Variants of a minibinder against 3-dehydroquinate dehydratase

A methionine on a target helix sits at the heart of this site, with leucines and phenylalanines of an 83-residue minibinder gathered around it. The target is bacterial 3-dehydroquinate dehydratase. All structures and binding changes here are computed, and none has been checked by measurement.

Target sequence: MKVLVINGPNINFLGIREKSVYGTKNYQDLCDYIKLQSKKLGVQVEILQSNIEGEIIGYIQAAYKKYDGIIINPGAYTHYSIAIYDAIKSVSIKTVEVHISNIHSREEFRRKSVTAPACIGQICGFGFYGYIMAIMALLKEDEA

Starting binder, the initial lead: KKKYKYKLKMRPDDDDGDEVDVYYFDTQDDMVKFLEKELDKSIEKAKRDSDDDDESEEDLIKKGLIKFFDRLVFNDNSQYKNN

Structure prediction before any mutation:
């Protein structure tokens, strides 16, 4: 099983910003955690990050017929990017949306996701483990 | 009176009932460490309980993972439900 992980804007600034929300671990720690845990689960993972909406769309499109699943943390684009929503719908790859924090317990403007309806589900509030839970969700969908 | 920031609901392992255990954590890290331990236990149980010598280690890990994931109870308050 081959999964593409796409991290959106500012996810590369983990450990610098909002430590009370995201903790003190940095982006490299996230990538190392995902790679270590996915290897234990027998899942091949590639991890990409971009602050640019168009690059994220390009990564989604490039995954067409190349990956069995997508895990996406769209960052702030979660709340307004119809373009990312459309890209996910177009490639028809099973996609799980992930957020490190519980976006539903934060500011009101963070509580809506325009991208999640294109996904098979949304996982938020489990820290880095949310990415591993997303892998589990994709593995369960593949067996069904 | 103590307020916990993180609440986790899980079904008991191999229970026929609809019981849901509730766990409370002060920090997200504590909740995640608990989840990691429970996954490891589920994988080791699947390996230990296997009577089929033809099952690969990869298949047993996947079996334990699916059993673990099926125990998780997700919050209905999300805007979109997990499958």
């Amino acid at each position: 099983m081959k999964v593409l992980v796409i991290n959106g804007p500012n996810i590369n600034f983990l450990g610098i910003r909002e430590k009370s929300v995201y903790g003190t671990k940095n982006y490299q720690d996230l990538c190392d955690y995902i790679k270590l845990q996915s290897k234990k689960l027998g899942v091949q993972v590639e991890i990409l990050q971009s602050n640019i909406e168009g690059e994220i769309i390009g990564y989604i499109q490039a995954a067409y017929k190349k990956y069995d699943g997508i895990i996406i943390n769209p960052g702030a684009y979660t709340h307004y990017s119809i373009a990312i929503y459309d890209a996910i719908k177009s490639v028809s790859i099973k996609t799980v949306e992930v957020h490190i924090s519980n976006i539903h317990s934060r500011e009101e403007f963070r509580r809506k996701s325009v991208t999640a309806p294109a996904c098979i589900g949304q996982i938020c509030g489990f820290g880095f483990y949310g990415y591993i839970m997303a892998i589990m969700a994709l593995l369960k969908e593949d067996e069904a | 009176k103590k307020k916990y920031k993180y609440k986790l609901k899980m079904r008991p392992d191999d229970d026929d009932g609809d019981e849901v255990d509730v766990y409370y954590f002060d920090t997200q890290d504590d909740m995640v460490k608990f989840l990691e331990k429970e996954l490891d236990k589920s994988i080791e149980k699947a390996k230990r309980d296997s009577d089929d010598d033809d099952e690969s280690e990869e298949d047993l890990i996947k079996k334990g993972l699916i059993k673990f994931f099926d125990r998780l109870v997700f919050n209905d308050n999300s805007q979109y439900k997990n499958n």

Trial 1. p.Ser78Asn + p.Asn83Thr in the binder is predicted to strengthen binding greatly. Both mutations lie in the C-terminal loop. Ser78 has no stable partner, while Asn78 grazes target Gln122; position 83 makes no lasting contact either way. In binder helix 2, Ile66 gains target Lys140 and Lys62 loses target Glu143. These small shifts do not explain so large a gain, and neither mutation can be credited alone. This variant becomes the current lead.

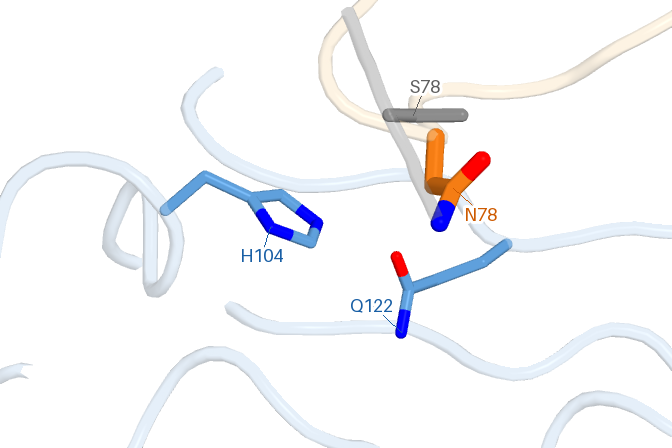
Binder p.Ser78Asn, with the old side chain gray, the new one orange, and target His104 and Gln122 blue. Throughout, dashed lines are the polar contacts of just the one model drawn; the text follows the consensus of the predictions, so the two can differ.

Trial 2. Think of p.Phe68Ile + p.Asn77Ser as a large downgrade to predicted binding. In the current lead, Phe68 of helix 2 rests on target Met136, and loop residue Asn77 lies against target His104 with a backbone hydrogen bond. The variant cannot be placed reliably on the target, and either smaller side chain could be responsible.

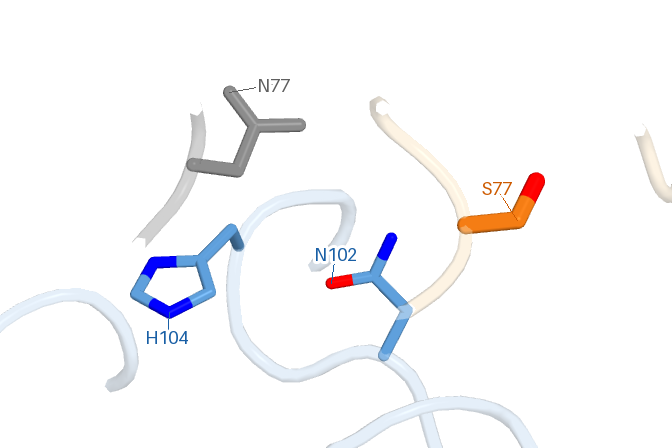
Binder p.Asn77Ser laid onto the earlier pose, with target Asn102 and His104.

Trial 3. For p.Phe69Ile + p.Asn82Asp, the direction of predicted binding is sharply downward. Binder Phe69 spreads its ring from helix 2 across target Met133, Met136, Ala137 and Lys140, whereas loop residue Asn82 has no steady partner. No trustworthy complex emerges. Branched isoleucine may suit the ring's site poorly, but the added negative charge cannot be ruled out.

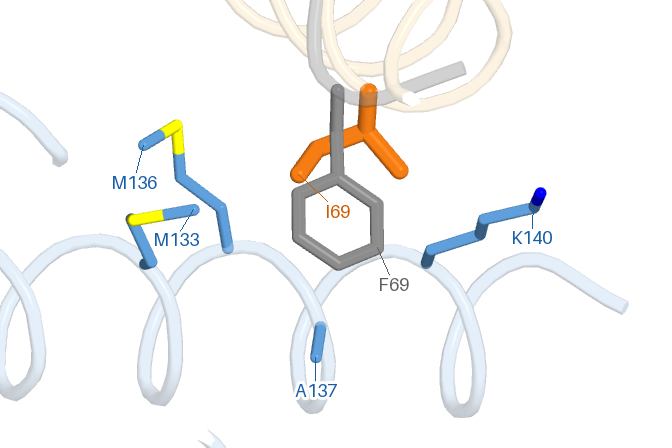
Binder p.Phe69Ile with target Met133, Met136, Ala137 and Lys140.

Trial 4. Within the binder, p.Phe74Val decreases predicted affinity. Phe74 reaches from the loop after helix 2 to target Met133, and Val74 keeps no regular contact. Valine is also hydrophobic, but probably too short to span the gap.

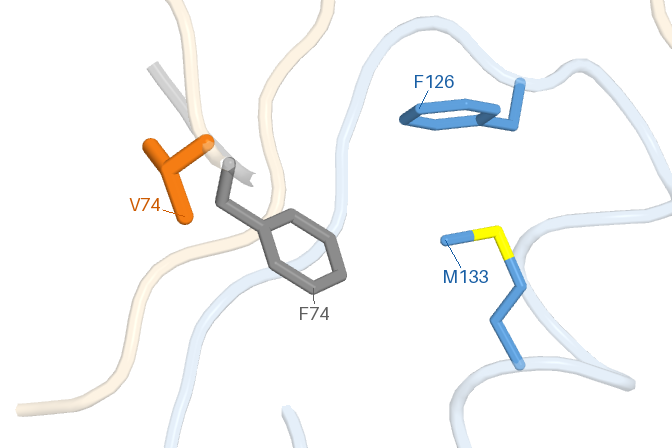
Binder p.Phe74Val with target Phe126 and Met133.

Trial 5. p.Leu65Phe in binder helix 2 is predicted to weaken binding. Leu65 touches target Leu41, Met136 and Leu139, and the ring keeps all but Leu139. Binder Ile66 also loses target Lys140, although binder Gln28 gains a hydrogen bond to the target Ile100 backbone and binder Phe68 meets target Tyr129. The extra bulk may shift how the helix sits.

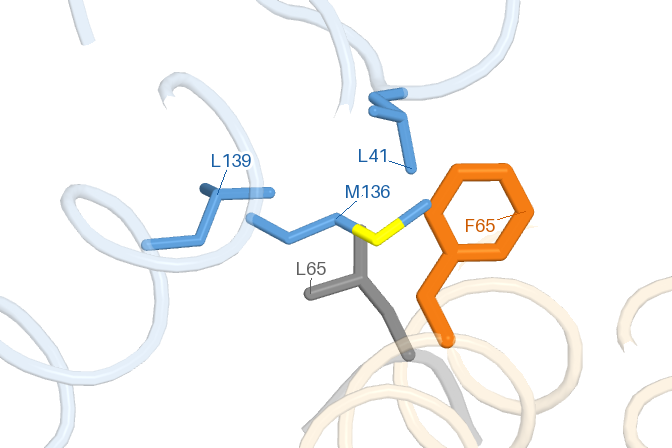
Binder p.Leu65Phe with target Leu41, Met136 and Leu139.

Trial 6. Think of p.Gln79Leu as a roughly neutral mutation for predicted binding. Polar or hydrophobic, this loop residue only brushes target Gln122, which suggests that its side chain contributes little. The current lead keeps Gln79.

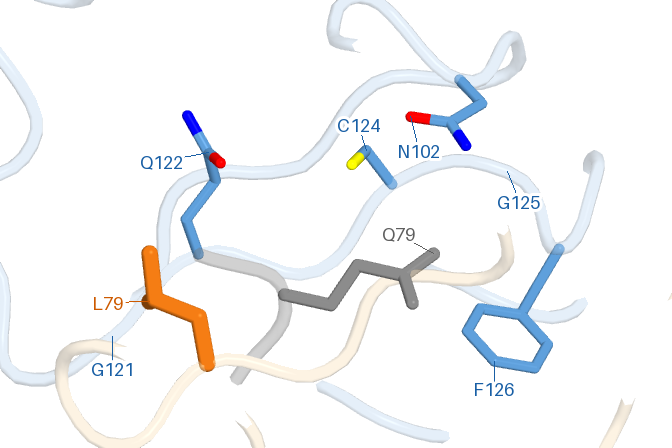
Binder p.Gln79Leu with target residues including Gly121, Gln122 and Cys124.

Trial 7. With p.Phe69Leu + p.Tyr80Thr, predicted binding heads steeply downward. Binder Phe69 covers the target helix around Met136, while loop residue Tyr80 pairs its backbone with that of target Gln122 and leans on target Ile123 and Ala137. The variant has no dependable placement. Removing both rings plausibly strips too much packing from adjoining surfaces, though their shares are unresolved here.

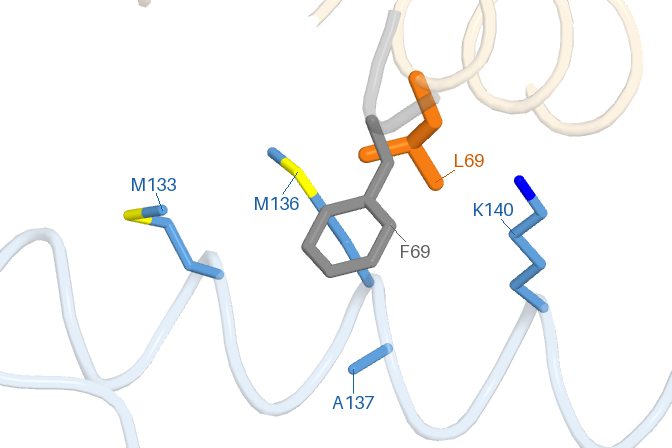
Binder p.Phe69Leu with target Met133, Met136, Ala137 and Lys140.

Trial 8. Within the binder, p.Asn77Val lowers computed affinity. Both the packing and the backbone hydrogen bond with target His104 disappear, and a new bond from binder Gln28 to the target Ile100 backbone does not compensate. Asparagine may allow a local loop shape that valine disfavors.

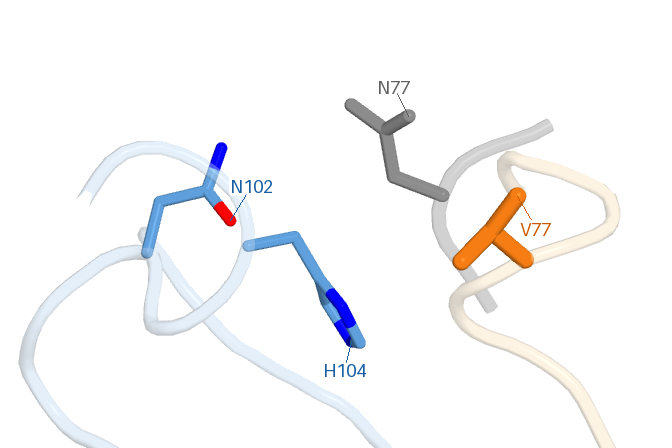
Binder p.Asn77Val with target Asn102 and His104.

Trial 9. p.Phe69Leu alone in the binder is predicted to weaken binding. Leucine retains target Met136, Ala137 and Lys140 but loses Met133. Its forked shape may fit this surface less well, beyond any single lost contact. The drop is smaller than in trial 7, suggesting that p.Tyr80Thr adds to the cost there.

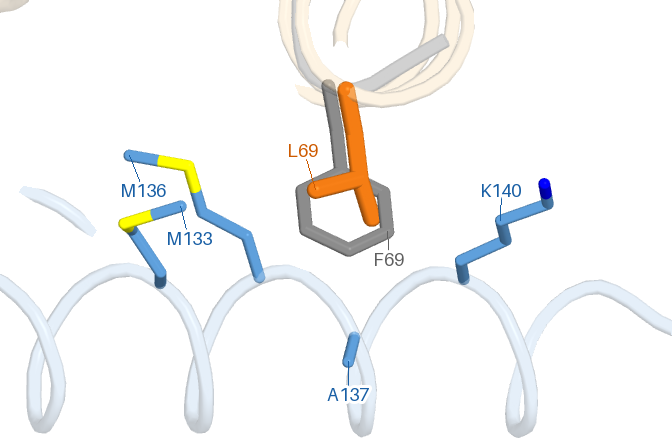
Binder p.Phe69Leu beside target Met133, Met136, Ala137 and Lys140.

Trial 10. Think of p.Leu35Ile as a downgrade to modelled binding. Either side chain, projecting from binder helix 1, meets target Phe126 and Tyr129, so the contacts leave the result unexplained. Branching next to the backbone may suit the helix or the neighboring rings less well.

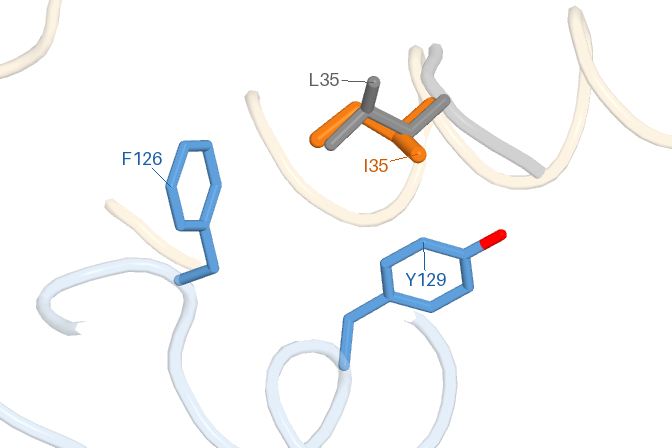
Binder p.Leu35Ile with target Phe126 and Tyr129.

Trial 11. For p.Gln28Lys + p.Glu36Arg, the direction of predicted binding is far downward. In binder helix 1, Gln28 hydrogen-bonds to the target Gly125 backbone and touches Phe126, while Glu36 hydrogen-bonds to target Tyr33 and touches Tyr129. The variant yields no convincing bound arrangement. Long, positive side chains probably cannot reproduce these bonds, but neither mutation is isolated.

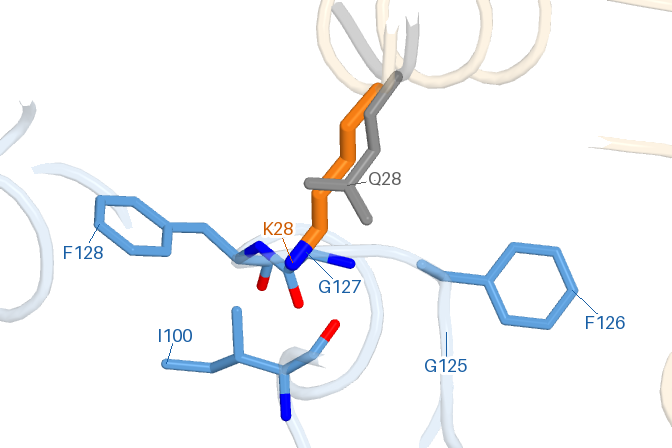
Binder p.Gln28Lys laid onto the earlier pose, with target Ile100, Gly125, Phe126 and Gly127.

Trial 12. Within the binder, p.Leu35Glu greatly decreases predicted affinity. Leu35 nestles against target Phe126 and Tyr129; with glutamate, the binder's position becomes uncertain. Burying a carboxylate against aromatic rings likely costs its hydration without supplying a countercharge.

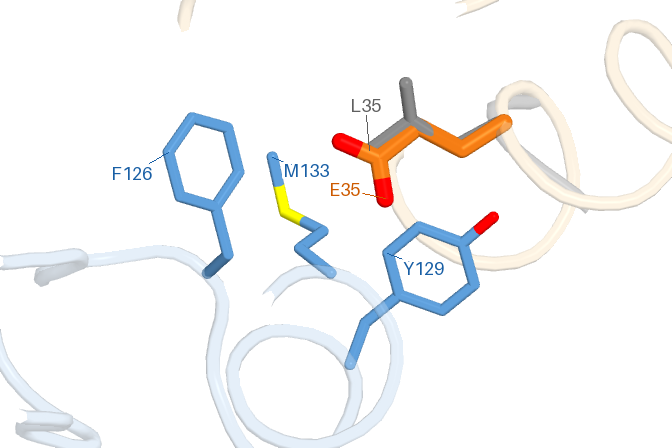
Binder p.Leu35Glu laid onto the earlier pose, with target Phe126, Tyr129 and Met133.

Trial 13. p.Gln28His + p.Leu65Phe in the binder is expected to weaken binding greatly. His28 stays on target Phe126, but its hydrogen bond moves from the backbone of Gly125 to that of Gly127. Phe65 keeps target Leu41 and Met136 and trades Leu139 for Ile132, while binder Leu72 gains target Met133. The loss exceeds that of p.Leu65Phe alone, suggesting that histidine stands in poorly for glutamine despite forming a hydrogen bond.

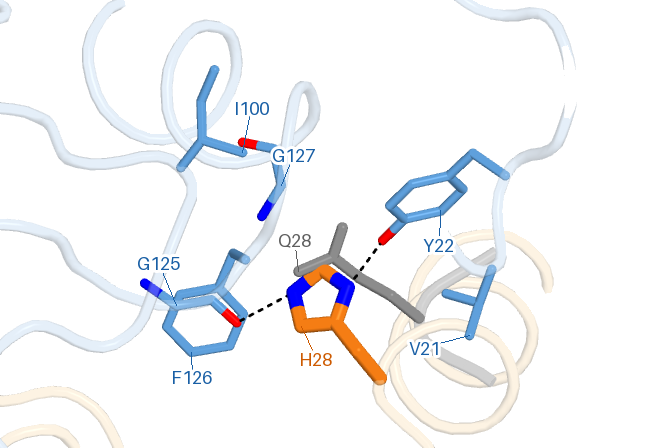
Binder p.Gln28His with target residues including Gly125, Phe126 and Gly127.

Trial 14. Think of p.Asn77Leu + p.Asn78Leu as a downgrade to predicted binding. Binder position 77 gives up target His104, backbone hydrogen bond included, for Phe126. Position 78 exchanges its faint touch on target Gln122 for packing against His104 and Cys124. As in trial 8, losing the Asn77 arrangement may be the cost, though Leu78 could contribute.

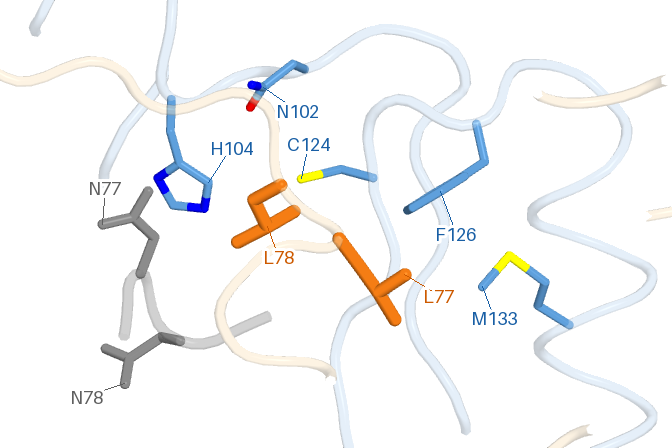
Binder p.Asn77Leu + p.Asn78Leu, the old binder laid onto the new pose, with target His104, Cys124 and Phe126.

Trial 15. With p.Phe69Met, predicted binding stays about level. Methionine keeps target Met136 and Ala137 but leaves Met133 and Lys140. Meanwhile binder Lys62 gains packing and a salt bridge with target Glu143, and binder Leu65 loses target Leu41. A flexible, unbranched chain may adapt better than leucine, or the salt bridge may offset lost packing. The current lead keeps Phe69.

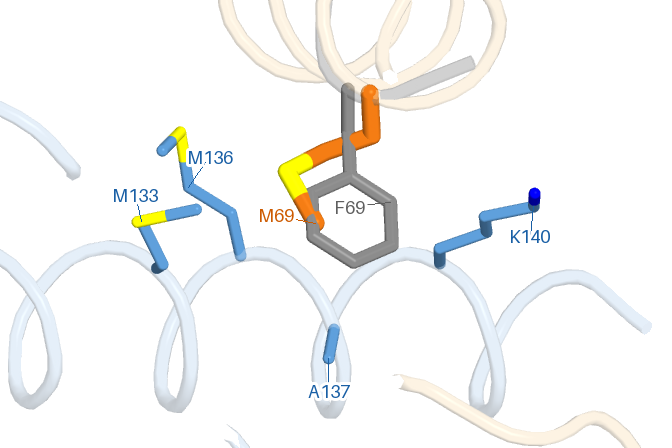
Binder p.Phe69Met with target Met133, Met136, Ala137 and Lys140.

Trial 16. Within the binder, p.Phe69Ile + p.Tyr80Trp decreases modelled affinity. Ile69 holds target Met136 and Lys140 but loses Met133 and Ala137. Trp80 preserves the backbone pairing with target Gln122, without tyrosine's packing on Ile123 and Ala137. Binder Gln28 gains a bond to the target Ile100 backbone, and binder Ile66 loses target Lys140. Thinner packing from either mutation is a plausible cause.

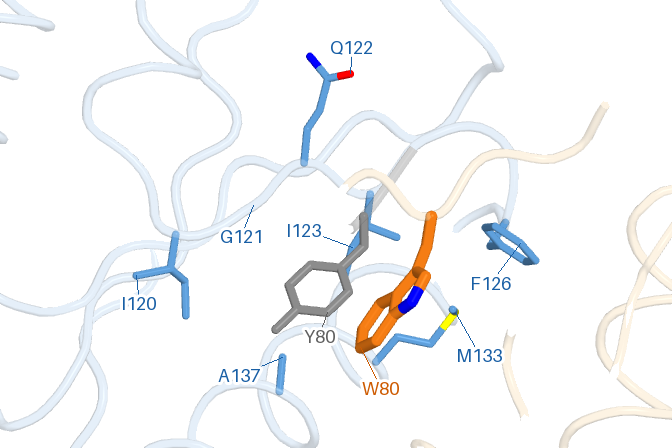
Binder p.Tyr80Trp with target residues including Gln122, Ile123 and Ala137.

Trial 17. p.Leu65Ala in the binder is predicted to strengthen binding. Alanine gives up target Leu41 and Leu139 and keeps Met136, while binder Lys62 and Ile66 both come to rest on target Leu139. A small side chain may let helix 2 settle more comfortably, consistent with the penalty for phenylalanine here. This variant becomes the current lead.

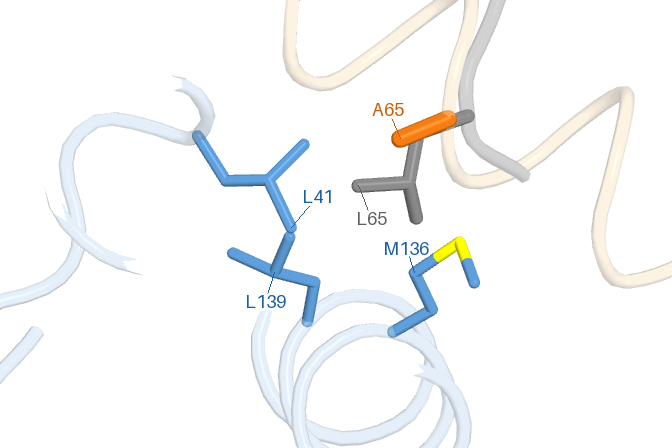
Binder p.Leu65Ala with target Leu41, Met136 and Leu139.

The best design overall carries p.Leu65Ala + p.Ser78Asn + p.Asn83Thr. Its predicted binding is far better than the start's, and its interface is modelled with confidence.

Final binder: KKKYKYKLKMRPDDDDGDEVDVYYFDTQDDMVKFLEKELDKSIEKAKRDSDDDDESEEDLIKKGAIKFFDRLVFNDNNQYKNT

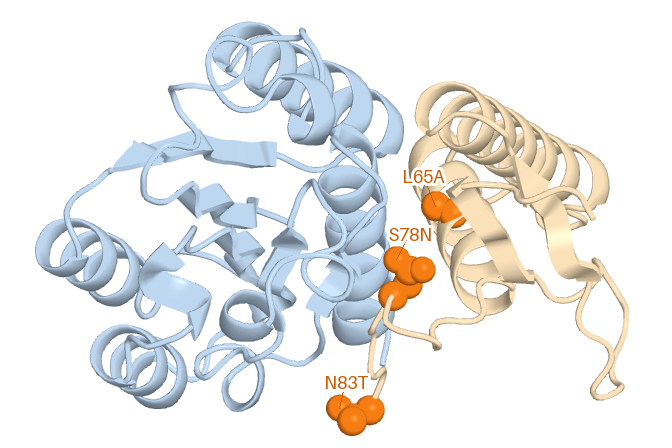
The whole final complex, target pale blue and binder pale orange, with the side chains from p.Leu65Ala + p.Ser78Asn + p.Asn83Thr as orange spheres.

The predictions favor a closely fitted hydrophobic face against this target. Binder position 35 prefers leucine against target Phe126 and Tyr129. Position 69 takes phenylalanine or methionine over target Met136 and Ala137, position 74 benefits from phenylalanine's reach to target Met133, and position 65 does best with small alanine beside target Met136.

Around that face they favor precise polar contacts: binder Gln28 at the target Gly125 backbone, Asn77 beside target His104, and Tyr80 pairing its backbone with target Gln122 while packing on Ile123 and Ala137. Binder Asn78, which bonds to the target Cys124 backbone in the final model, is supported only together with Thr83. Binder Glu36 and Phe68 look worth keeping, also on evidence from paired mutations alone. The predictions argue against negative charge or isoleucine at 35, positive charges at 28 and 36 together, a ring at 65, branched aliphatic residues at 69 or 77, and a short side chain at 74.